A nanobody against a Salmonella cytoplasmic protein

This site posed a problem of mixed chemistry. Its surface, built largely from beta strands, set acidic side chains among aromatic and aliphatic ones, and covering nonpolar groups tends to strip water from the charges beside them.

The target was a cytoplasmic protein from Salmonella, or possibly one domain of it: MEEVNSEFTIVVESDLDKYELIDFLSQGIPDIIKVNSLYLRYENTMITIERNYDWNPKLINVNDGWLYYKYELTVFSMENTSYEYQYELANKIMNALREAGYLAESIW

The starting binder was this nanobody: QLQLVESGGGLVQAGGSMRLSCAASRNIYYAAMGWHRQAPGKQRELVARILGRRASYADSVKGRFTISRDNTKNTVYLQMNSLKVEDTAVYYCAAHDYFEDEDYWGQGTQVTVSS

Modelled complex:
């Protein structure tokens, strides 16, 4: 059962710096708590934020442009969770980002 | 404390393959794991990185190197194919622990590619 992990990635293109993005998520989404400068938590789910090493602002609007978005949010459940739970969390994050005008995609 | 121990380095002919291993002293599922290398007279550079299921690679190794991990063994691998003389370096395993916001490094393993 340990090989069945509950993780997904959200990629985000945003002009925010990393610390501003962390604050945006923790202040804009209920029950997301900032733990430290790189780590957010939602219940028993860890959310990390990193720069995408492949970031290329010239390619964010091409086919598959999400490969080139500036940030990667990796979302780990620390215990088994249902697909429905993960899907709802992904939608909360995606909706907050898209309502703020940021390009965002979820990757399963 | 997280300890990282690299193995699998050595001498290989150009065009050949080699697999490096990095054994971690505890669970690495939630850590960002990577391989860096340092050739003589050069700065250490990132080679490959894996977080969750997403891997990224330096342009110089894309298509030739593959990072992977086995969380049940707390081990990270670097499969290196189509090796070139310029791949000669000391290869370091690295981990970033998000919970403590700390970086950990192994002692390195020498890879030498001969023509």
């Amino acid at each position: 059962m340990e090989e069945v992990n509950s993780e997904f990635t959200i990629v985000v293109e945003s002009d925010l710096d990393k610390y501003e993005l962390i604050d945006f998520l923790s202040q804009g989404i209920p029950d997301i708590i900032k733990v430290n400068s790189l780590y957010l938590r939602y219940e028993n789910t860890m959310i990390t934020i990193e720069r995408n090493y492949d970031w290329n602002p010239k390619l964010i609007n091409v086919n598959d442009g999400w490969l080139y978005y500036k940030y990667e949010l990796t979302v780990f459940s620390m215990e088994n969770t249902s697909y429905e739970y993960q899907y709802e969390l992904a939608n909360k994050i995606m909706n907050a980002l898209r309502e703020a005008g940021y390009l965002a995609e979820s990757i399963w | 404390q997280l300890q990282l121990v690299e193995s699998g380095g050595g001498l290989v002919q150009a065009g050949g393959s080699m697999r490096l291993s990095c054994a971690a002293s505890r669970n690495i599922y939630y850590a960002a794991m990577g391989w860096h290398r340092q050739a003589p007279g050069k700065q250490r550079e990132l080679v490959a990185r894996i977080l969750g299921r997403r891997a990224s690679y330096a342009d110089s190794v894309k298509g030739r190197f593959t990072i992977s991990r086995d969380n049940t063994k707390n081990t990270v691998y670097l499969q290196m194919n189509s090796l070139k003389v310029e791949d000669t370096a000391v290869y370091y395993c690295a981990a970033h622990d998000y919970f403590e916001d700390e970086d950990y490094w192994g002692q390195g393993t020498q890879v030498t590619v001969s023509s």

All structures and outcomes here came from computation, and no affinity was measured. Residues were numbered sequentially along each chain, not by an antibody convention. Each candidate was made from the best design so far, the incumbent, and compared with it.

1. R49I appeared to impair predicted binding to the target. The binder's Arg49, in CDR2, had formed a salt bridge with target Glu50 and rested against target Tyr53. Isoleucine offered neither the charge nor the reach, a plausible reason for the decline, though the variant could not be placed reliably. The starting design remained the incumbent.

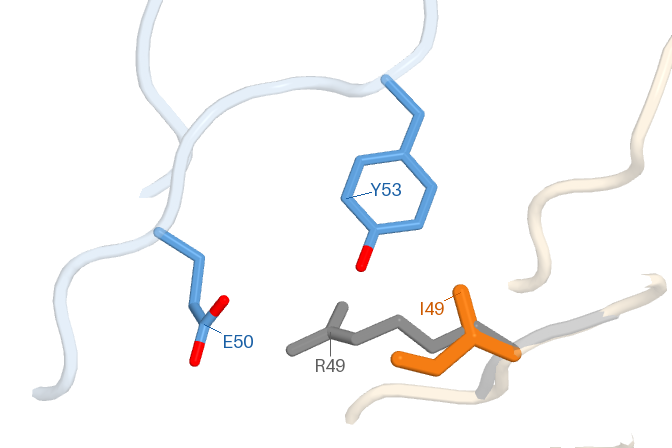
R49I overlaid on the earlier pose, with the old side chain gray, the new one orange, and target Glu50 and Tyr53 blue. Here and below, any dashes link polar atoms that lie close in one sampled model; a bond that most other predictions lack is treated as absent in the text.

2. The sequence containing Y29A/G52A was predicted to bind more loosely. In CDR1, Tyr29 had hydrogen-bonded to target Glu7 and leaned on target Phe76, while Gly52 in CDR2 only grazed those residues. Either removing the ring or crowding the glycine's position could have been responsible, and the modelled complex was too uncertain to say which.

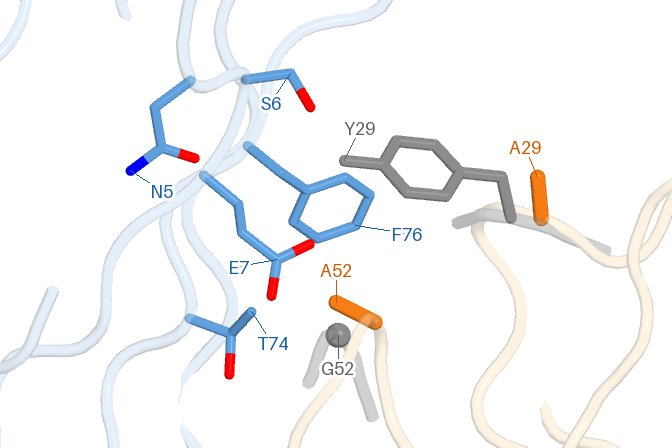
Y29A/G52A, with target Glu7, Thr74 and Phe76.

3. For the Y29R variant, the computed strength of binding grew greatly. Arginine gave up the tyrosine's contact with target Phe76 and replaced the hydrogen bond to target Glu7 with a salt bridge. The binder's Tyr98 also picked up target Met46. A positive charge apparently suited this acidic spot better than a neutral ring did, and the candidate became the incumbent.

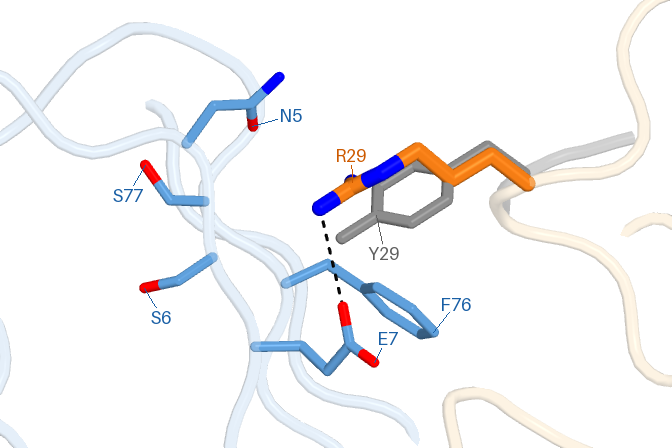
Y29R, with target Glu7 and Phe76.

4. R49H/Y98N appeared to impair predicted binding severely. Arg49 had paired with target Glu50. Tyr98, in CDR3, had hydrogen-bonded to that same glutamate and lain across target Leu38, Met46 and Thr48, with its backbone bonded to target Asn36. The shorter replacements left no dependable model of the complex, and the loss could not be divided between them.

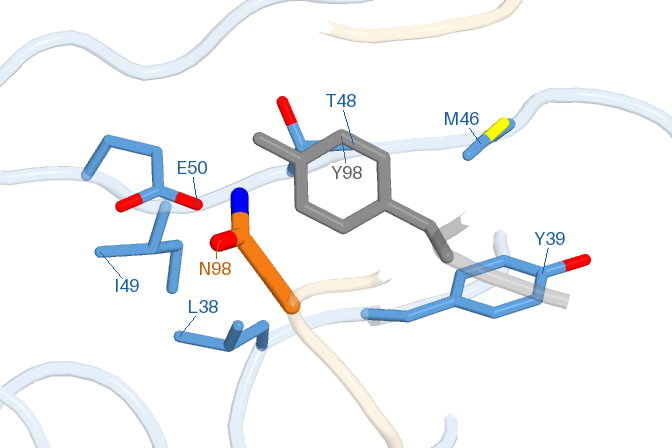
Y98N overlaid on the earlier pose, with target Leu38, Met46, Thr48 and Glu50.

5. The sequence containing L51H/D101N was predicted to bind more tightly. In CDR2, His51 kept the leucine's contacts with target Thr74 and Phe76 and added Thr48, perhaps because a polar ring suited a patch lined with threonines. In CDR3, Asn101 stayed against target Asn36 and hydrogen-bonded to target Ser37, as the aspartate had in the starting design but not in the incumbent. Neither mutation could be credited alone, and both joined Y29R in the new incumbent.

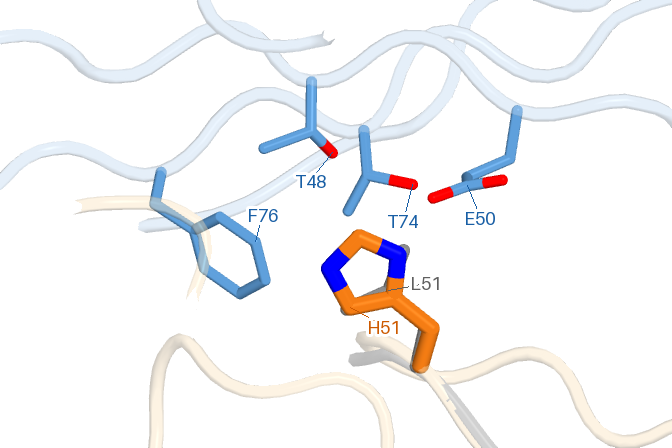
L51H, with target Thr48, Glu50, Thr74 and Phe76.

6. Y98H appeared to weaken predicted binding sharply. The tyrosine had combined a broad ring, lying over target Leu38, Met46 and Thr48, with a hydrogen bond to target Glu50. Histidine, though also aromatic and able to form hydrogen bonds, was probably too short to do both jobs. No trustworthy placement emerged to confirm this.

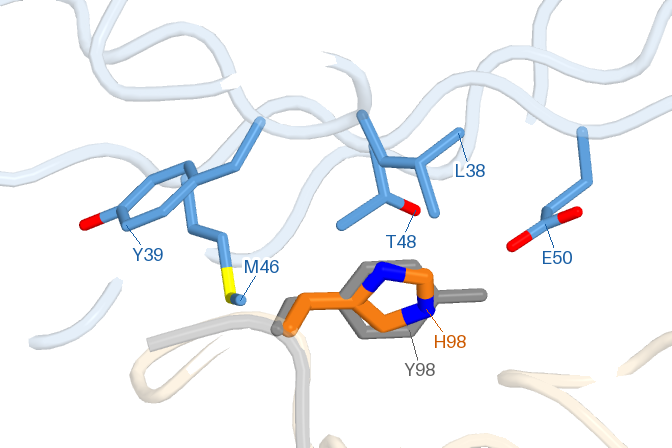
Y98H overlaid on the earlier pose, with target Leu38, Met46, Thr48 and Glu50.

7. The sequence containing H96A was expected to bind far more loosely. His96, in CDR3, had pressed against target Leu38, whereas alanine made no lasting contact with the target. Nearby, the binder's Tyr98 lost touch with target Met46. The size of the penalty suggested that the histidine helped to shape CDR3 as well as covering the leucine.

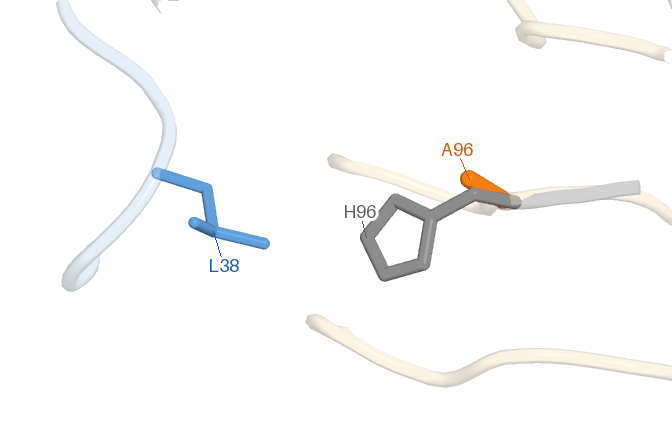
H96A, with target Leu38.

8. For the Y30L variant, the modelled strength of binding persisted at about the same level. Tyr30, in CDR1, had covered a nonpolar patch of target Met46, Phe76 and Met78, and leucine kept the first two while exchanging Met78 for Tyr39. Other contacts shifted: the binder's Arg29 reached target Phe76, His51 traded Phe76 for target Ile49 and Glu50, and Tyr98 lost target Met46 and its hydrogen bond to Glu50. Gains and losses seemed to cancel, and the incumbent kept its tyrosine.

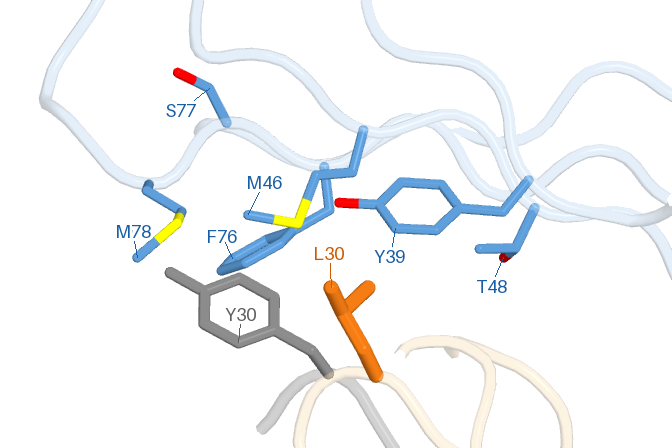
Y30L, with target Tyr39, Met46, Phe76 and Met78.

9. Y98R appeared to impair predicted binding greatly. In principle arginine could have paired with target Glu50, the tyrosine's hydrogen-bond partner, but the variant found no convincing position on the target. A flexible, charged chain was presumably a poor substitute for a flat ring over target Leu38 and Met46.

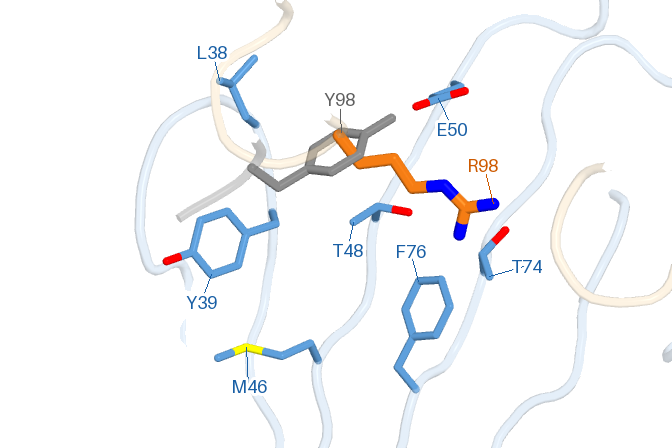
Y98R, with target Leu38, Met46, Thr48 and Glu50.

10. The sequence containing Y30M was predicted to bind more loosely. Methionine touched target Met46, Phe76 and Met78, just as tyrosine had. The binder's Tyr98 lost target Met46, but that had also happened with Y30L at no net cost, so the contacts did not explain the result. Methionine's greater flexibility was one possible reason.

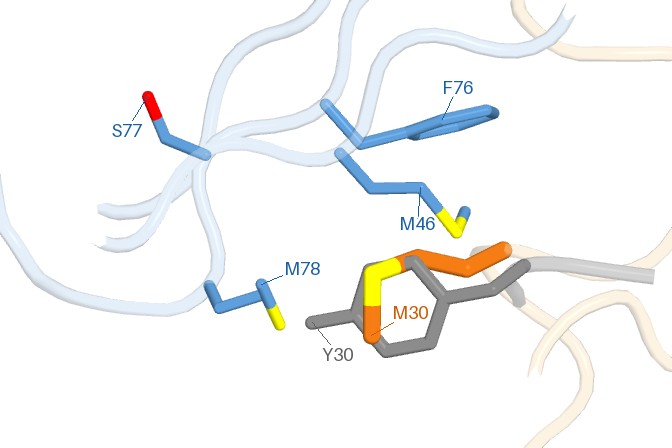
Y30M, with target Met46, Phe76 and Met78.

11. For the H96M variant, the computed strength of binding shrank. Methionine only brushed target Leu38, against which the histidine had packed. The loss was milder than with alanine, consistent with bulk at this position being of some use and the histidine ring fitting best of the three.

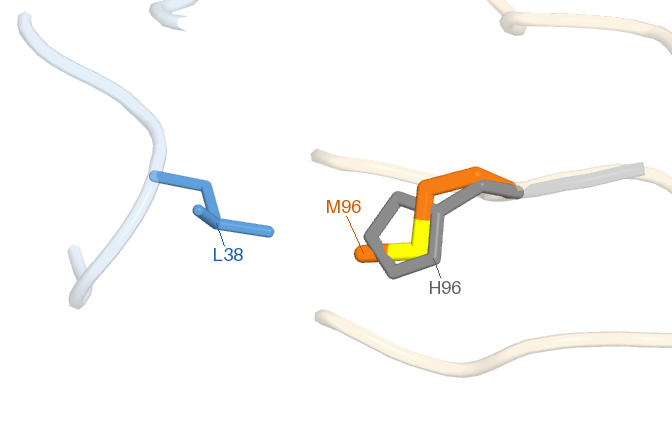
H96M, with target Leu38.

12. Y30Q appeared to damage predicted binding badly. Glutamine still met target Met46 and Phe76 but no longer reached Met78. In the binder's CDR3, Phe99 lost both of those methionines and Asn101 lost its packing against target Asn36. A polar amide probably suited this greasy patch poorly, and the disturbance seemed to spread from one loop to another.

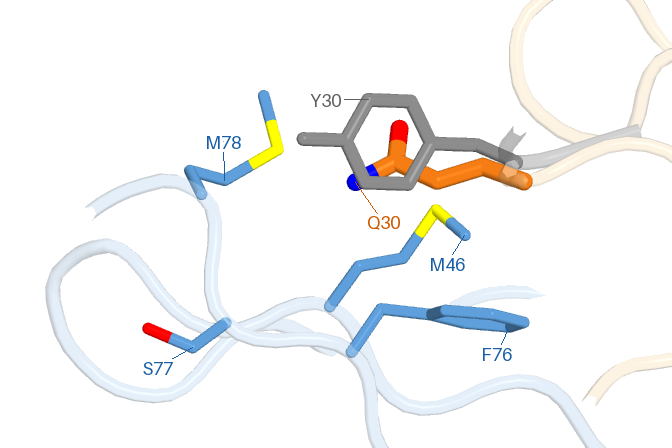
Y30Q, with target Met46, Phe76 and Met78.

13. The sequence containing R53Y/F99V was predicted to bind much more loosely. In CDR2, Tyr53 lay against target Glu7 and made a backbone hydrogen bond to it, but could not keep the arginine's salt bridge. In CDR3, Val99 retained target Tyr39 while losing the phenylalanine's contacts with Met46 and Met78. Elsewhere, the binder's His51 gained a hydrogen bond to target Glu50, and Tyr98 lost target Met46. Charge pairing and nonpolar coverage fell away together, so either or both could have mattered.

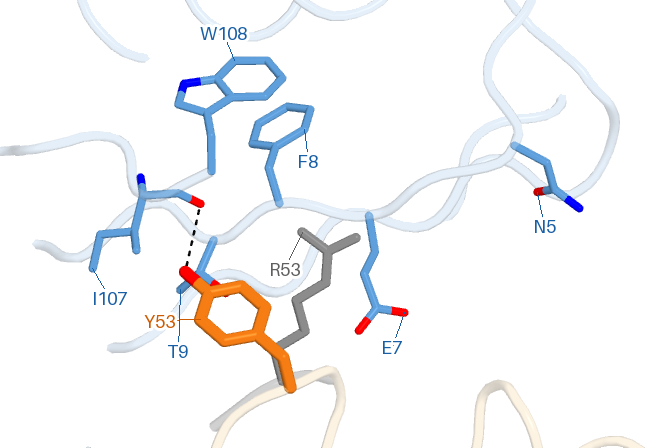
R53Y, with target Glu7, Thr9 and Ile107.

14. For the Y30M/G52A variant, the expected strength of binding shrank steeply. Met30 again kept the tyrosine's partners, and Ala52 pressed on target Phe76, which glycine had only skimmed. The binder's Tyr98 and Asn101 lost their packing against target Met46 and Asn36, respectively. Since Y30M alone had cost less, G52A appeared to add a penalty, perhaps by crowding the interface or straining a loop shape that favored glycine.

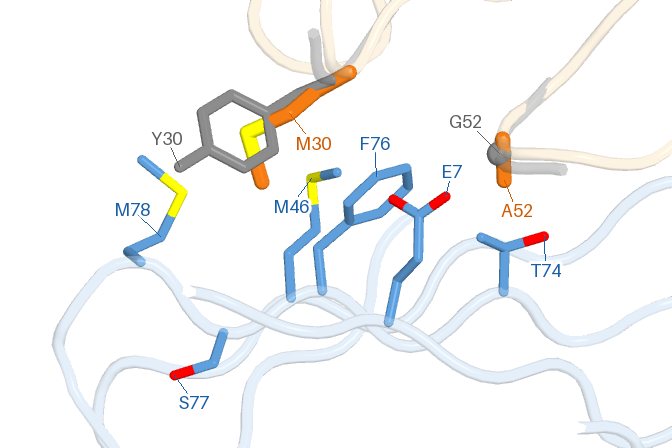
Y30M/G52A, with target Glu7, Met46, Phe76 and Met78.

15. A55I/N101D appeared to impair predicted binding. Position 55, in CDR2, had no persistent target contact with either side chain. Asp101 kept the asparagine's contacts with target Asn36 and Ser37, and the binder's Ser56 even gained target Tyr53, so the contacts offered no explanation. Restoring a negative charge near an acidic target might have hurt, but the bulkier isoleucine could not be ruled out.

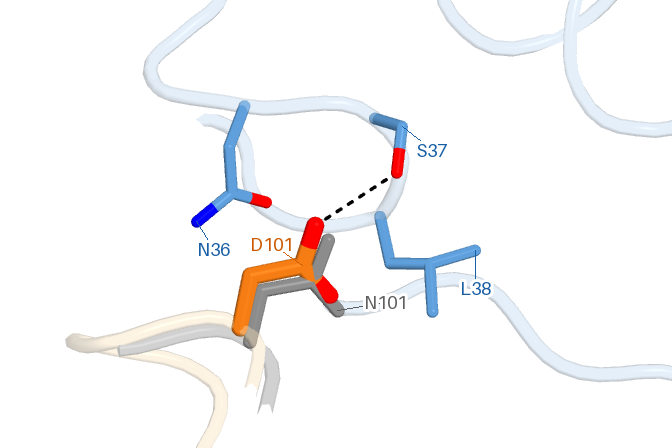
N101D, with target Asn36, Ser37 and Leu38.

16. The sequence containing Y30R was predicted to bind far more loosely. The tyrosine had faced target Met46, Phe76 and Met78, none of which could balance a charge, and with arginine the binder's placement became uncertain. The same substitution had helped at position 29, only one residue away, probably because there it met a glutamate.

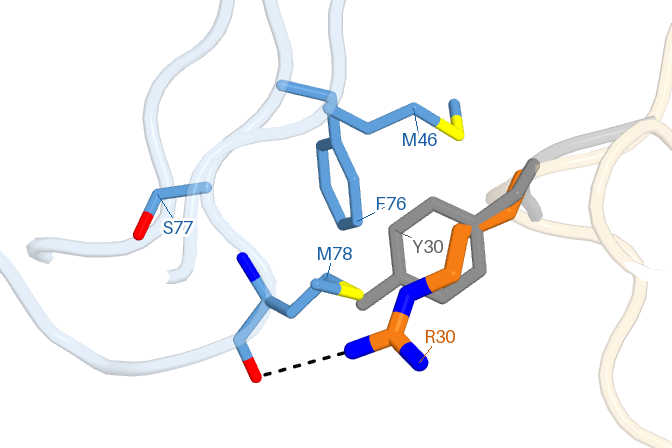
Y30R, with target Met46, Phe76 and Met78.

17. For the A32Y variant, the modelled strength of binding grew. Ala32, in CDR1, had made no stable contact, whereas tyrosine reached target Glu50. The binder's Arg49 gave up its salt bridge to Glu50 and paired with target Glu72 instead. Binder Ser56 settled against target Tyr53 and hydrogen-bonded to target Asp54, which lost its salt bridge to framework Lys62, while binder Tyr98 added target Tyr39. The ring seemed to fill unused space and reorganize its surroundings, and A32Y was carried into the new incumbent.

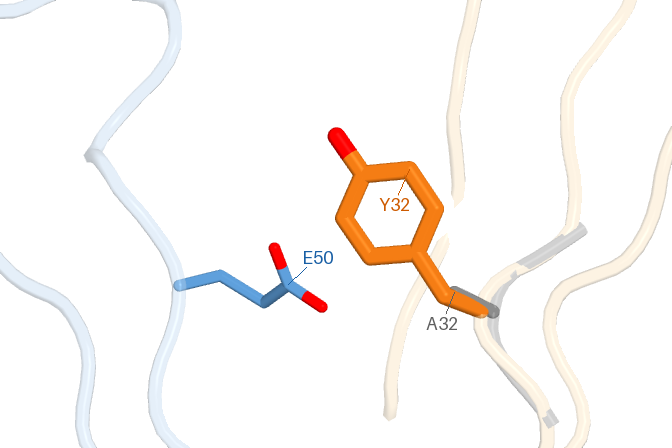
A32Y, with target Glu50.

18. R49Y appeared to impair predicted binding heavily. Tyrosine rested on target Tyr53 but offered target Glu72 only a hydrogen bond in place of the salt bridge. The binder gained some contacts, including a hydrogen bond from His51 to target Thr74 and the return of Lys62 to target Asp54, while Arg53 lost its bond to the backbone of target Glu7 and Ser56 left Tyr53. Taken with R49I, this pointed to a need for a long, positive side chain here.

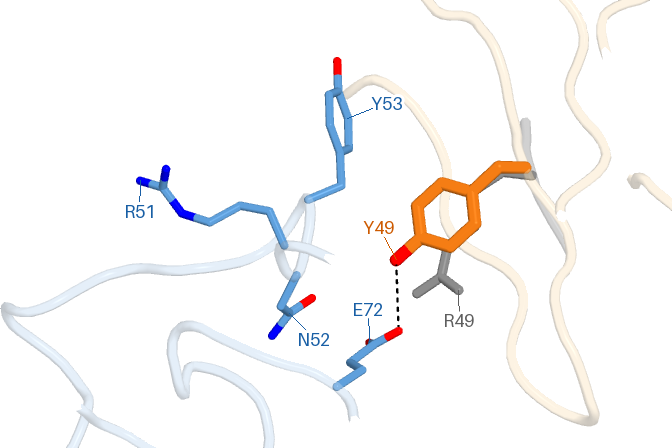
R49Y, with target Tyr53 and Glu72.

19. The sequence containing S56E was expected to bind much more loosely. The small Ser56, in CDR2, had fitted against target Tyr53 and hydrogen-bonded to target Asp54. Glutamate would have brought both bulk and a like charge toward that aspartate. Repulsion or crowding was the likely cause, although the variant yielded no reliable structure.

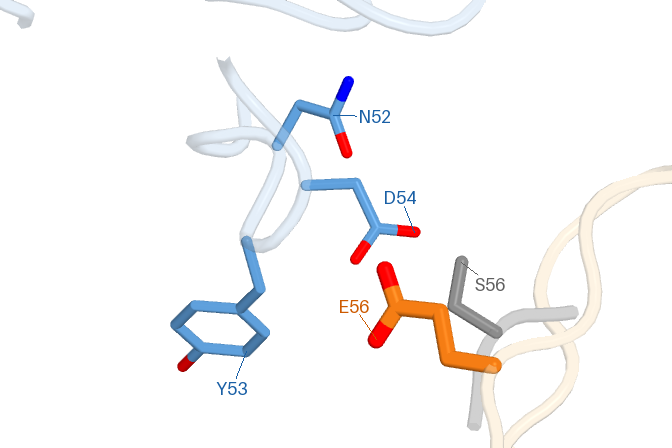
S56E, with target Asn52, Tyr53 and Asp54.

The best design overall was candidate 17, which carried Y29R/A32Y/L51H/D101N. Its interface was modelled with confidence, and it was predicted to bind far better than the starting nanobody.

Its sequence was: QLQLVESGGGLVQAGGSMRLSCAASRNIRYAYMGWHRQAPGKQRELVARIHGRRASYADSVKGRFTISRDNTKNTVYLQMNSLKVEDTAVYYCAAHDYFENEDYWGQGTQVTVSS

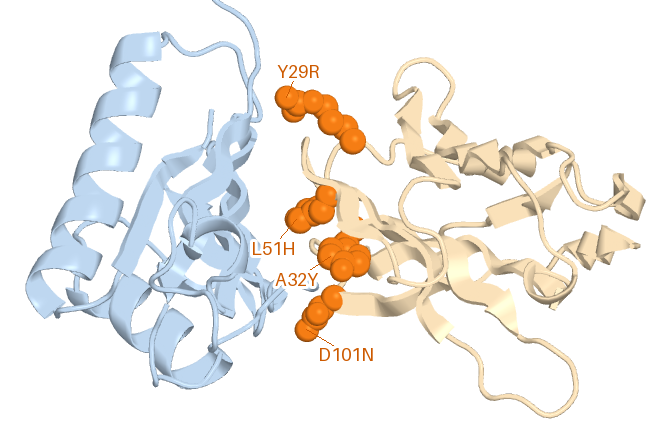
The whole final complex, with the target pale blue, the binder pale orange, and side chains that differ from the start as orange spheres.

The predictions favored a binder that answered the target's glutamates with arginines: Arg29 and Arg53 at target Glu7, and Arg49 and Arg54 at target Glu72. Over the nonpolar surface of target Leu38, Tyr39, Met46, Phe76 and Met78, they favored rings. The binder's Tyr98 and His96 outperformed every replacement tried, and position 30 did about equally well with tyrosine or leucine. Phe99 shared this surface, though it was never changed alone.

Around that core, the predictions preferred a tyrosine at binder position 32 against target Glu50, and a small, neutral Ser56 beside target Asp54. His51 and Asn101 were favored as a pair, and Gly52 seemed best left alone. They argued against charged or amide side chains on the nonpolar patch, shorter replacements for the CDR3 rings, the loss of Arg49, and an acid placed beside one of the target's own.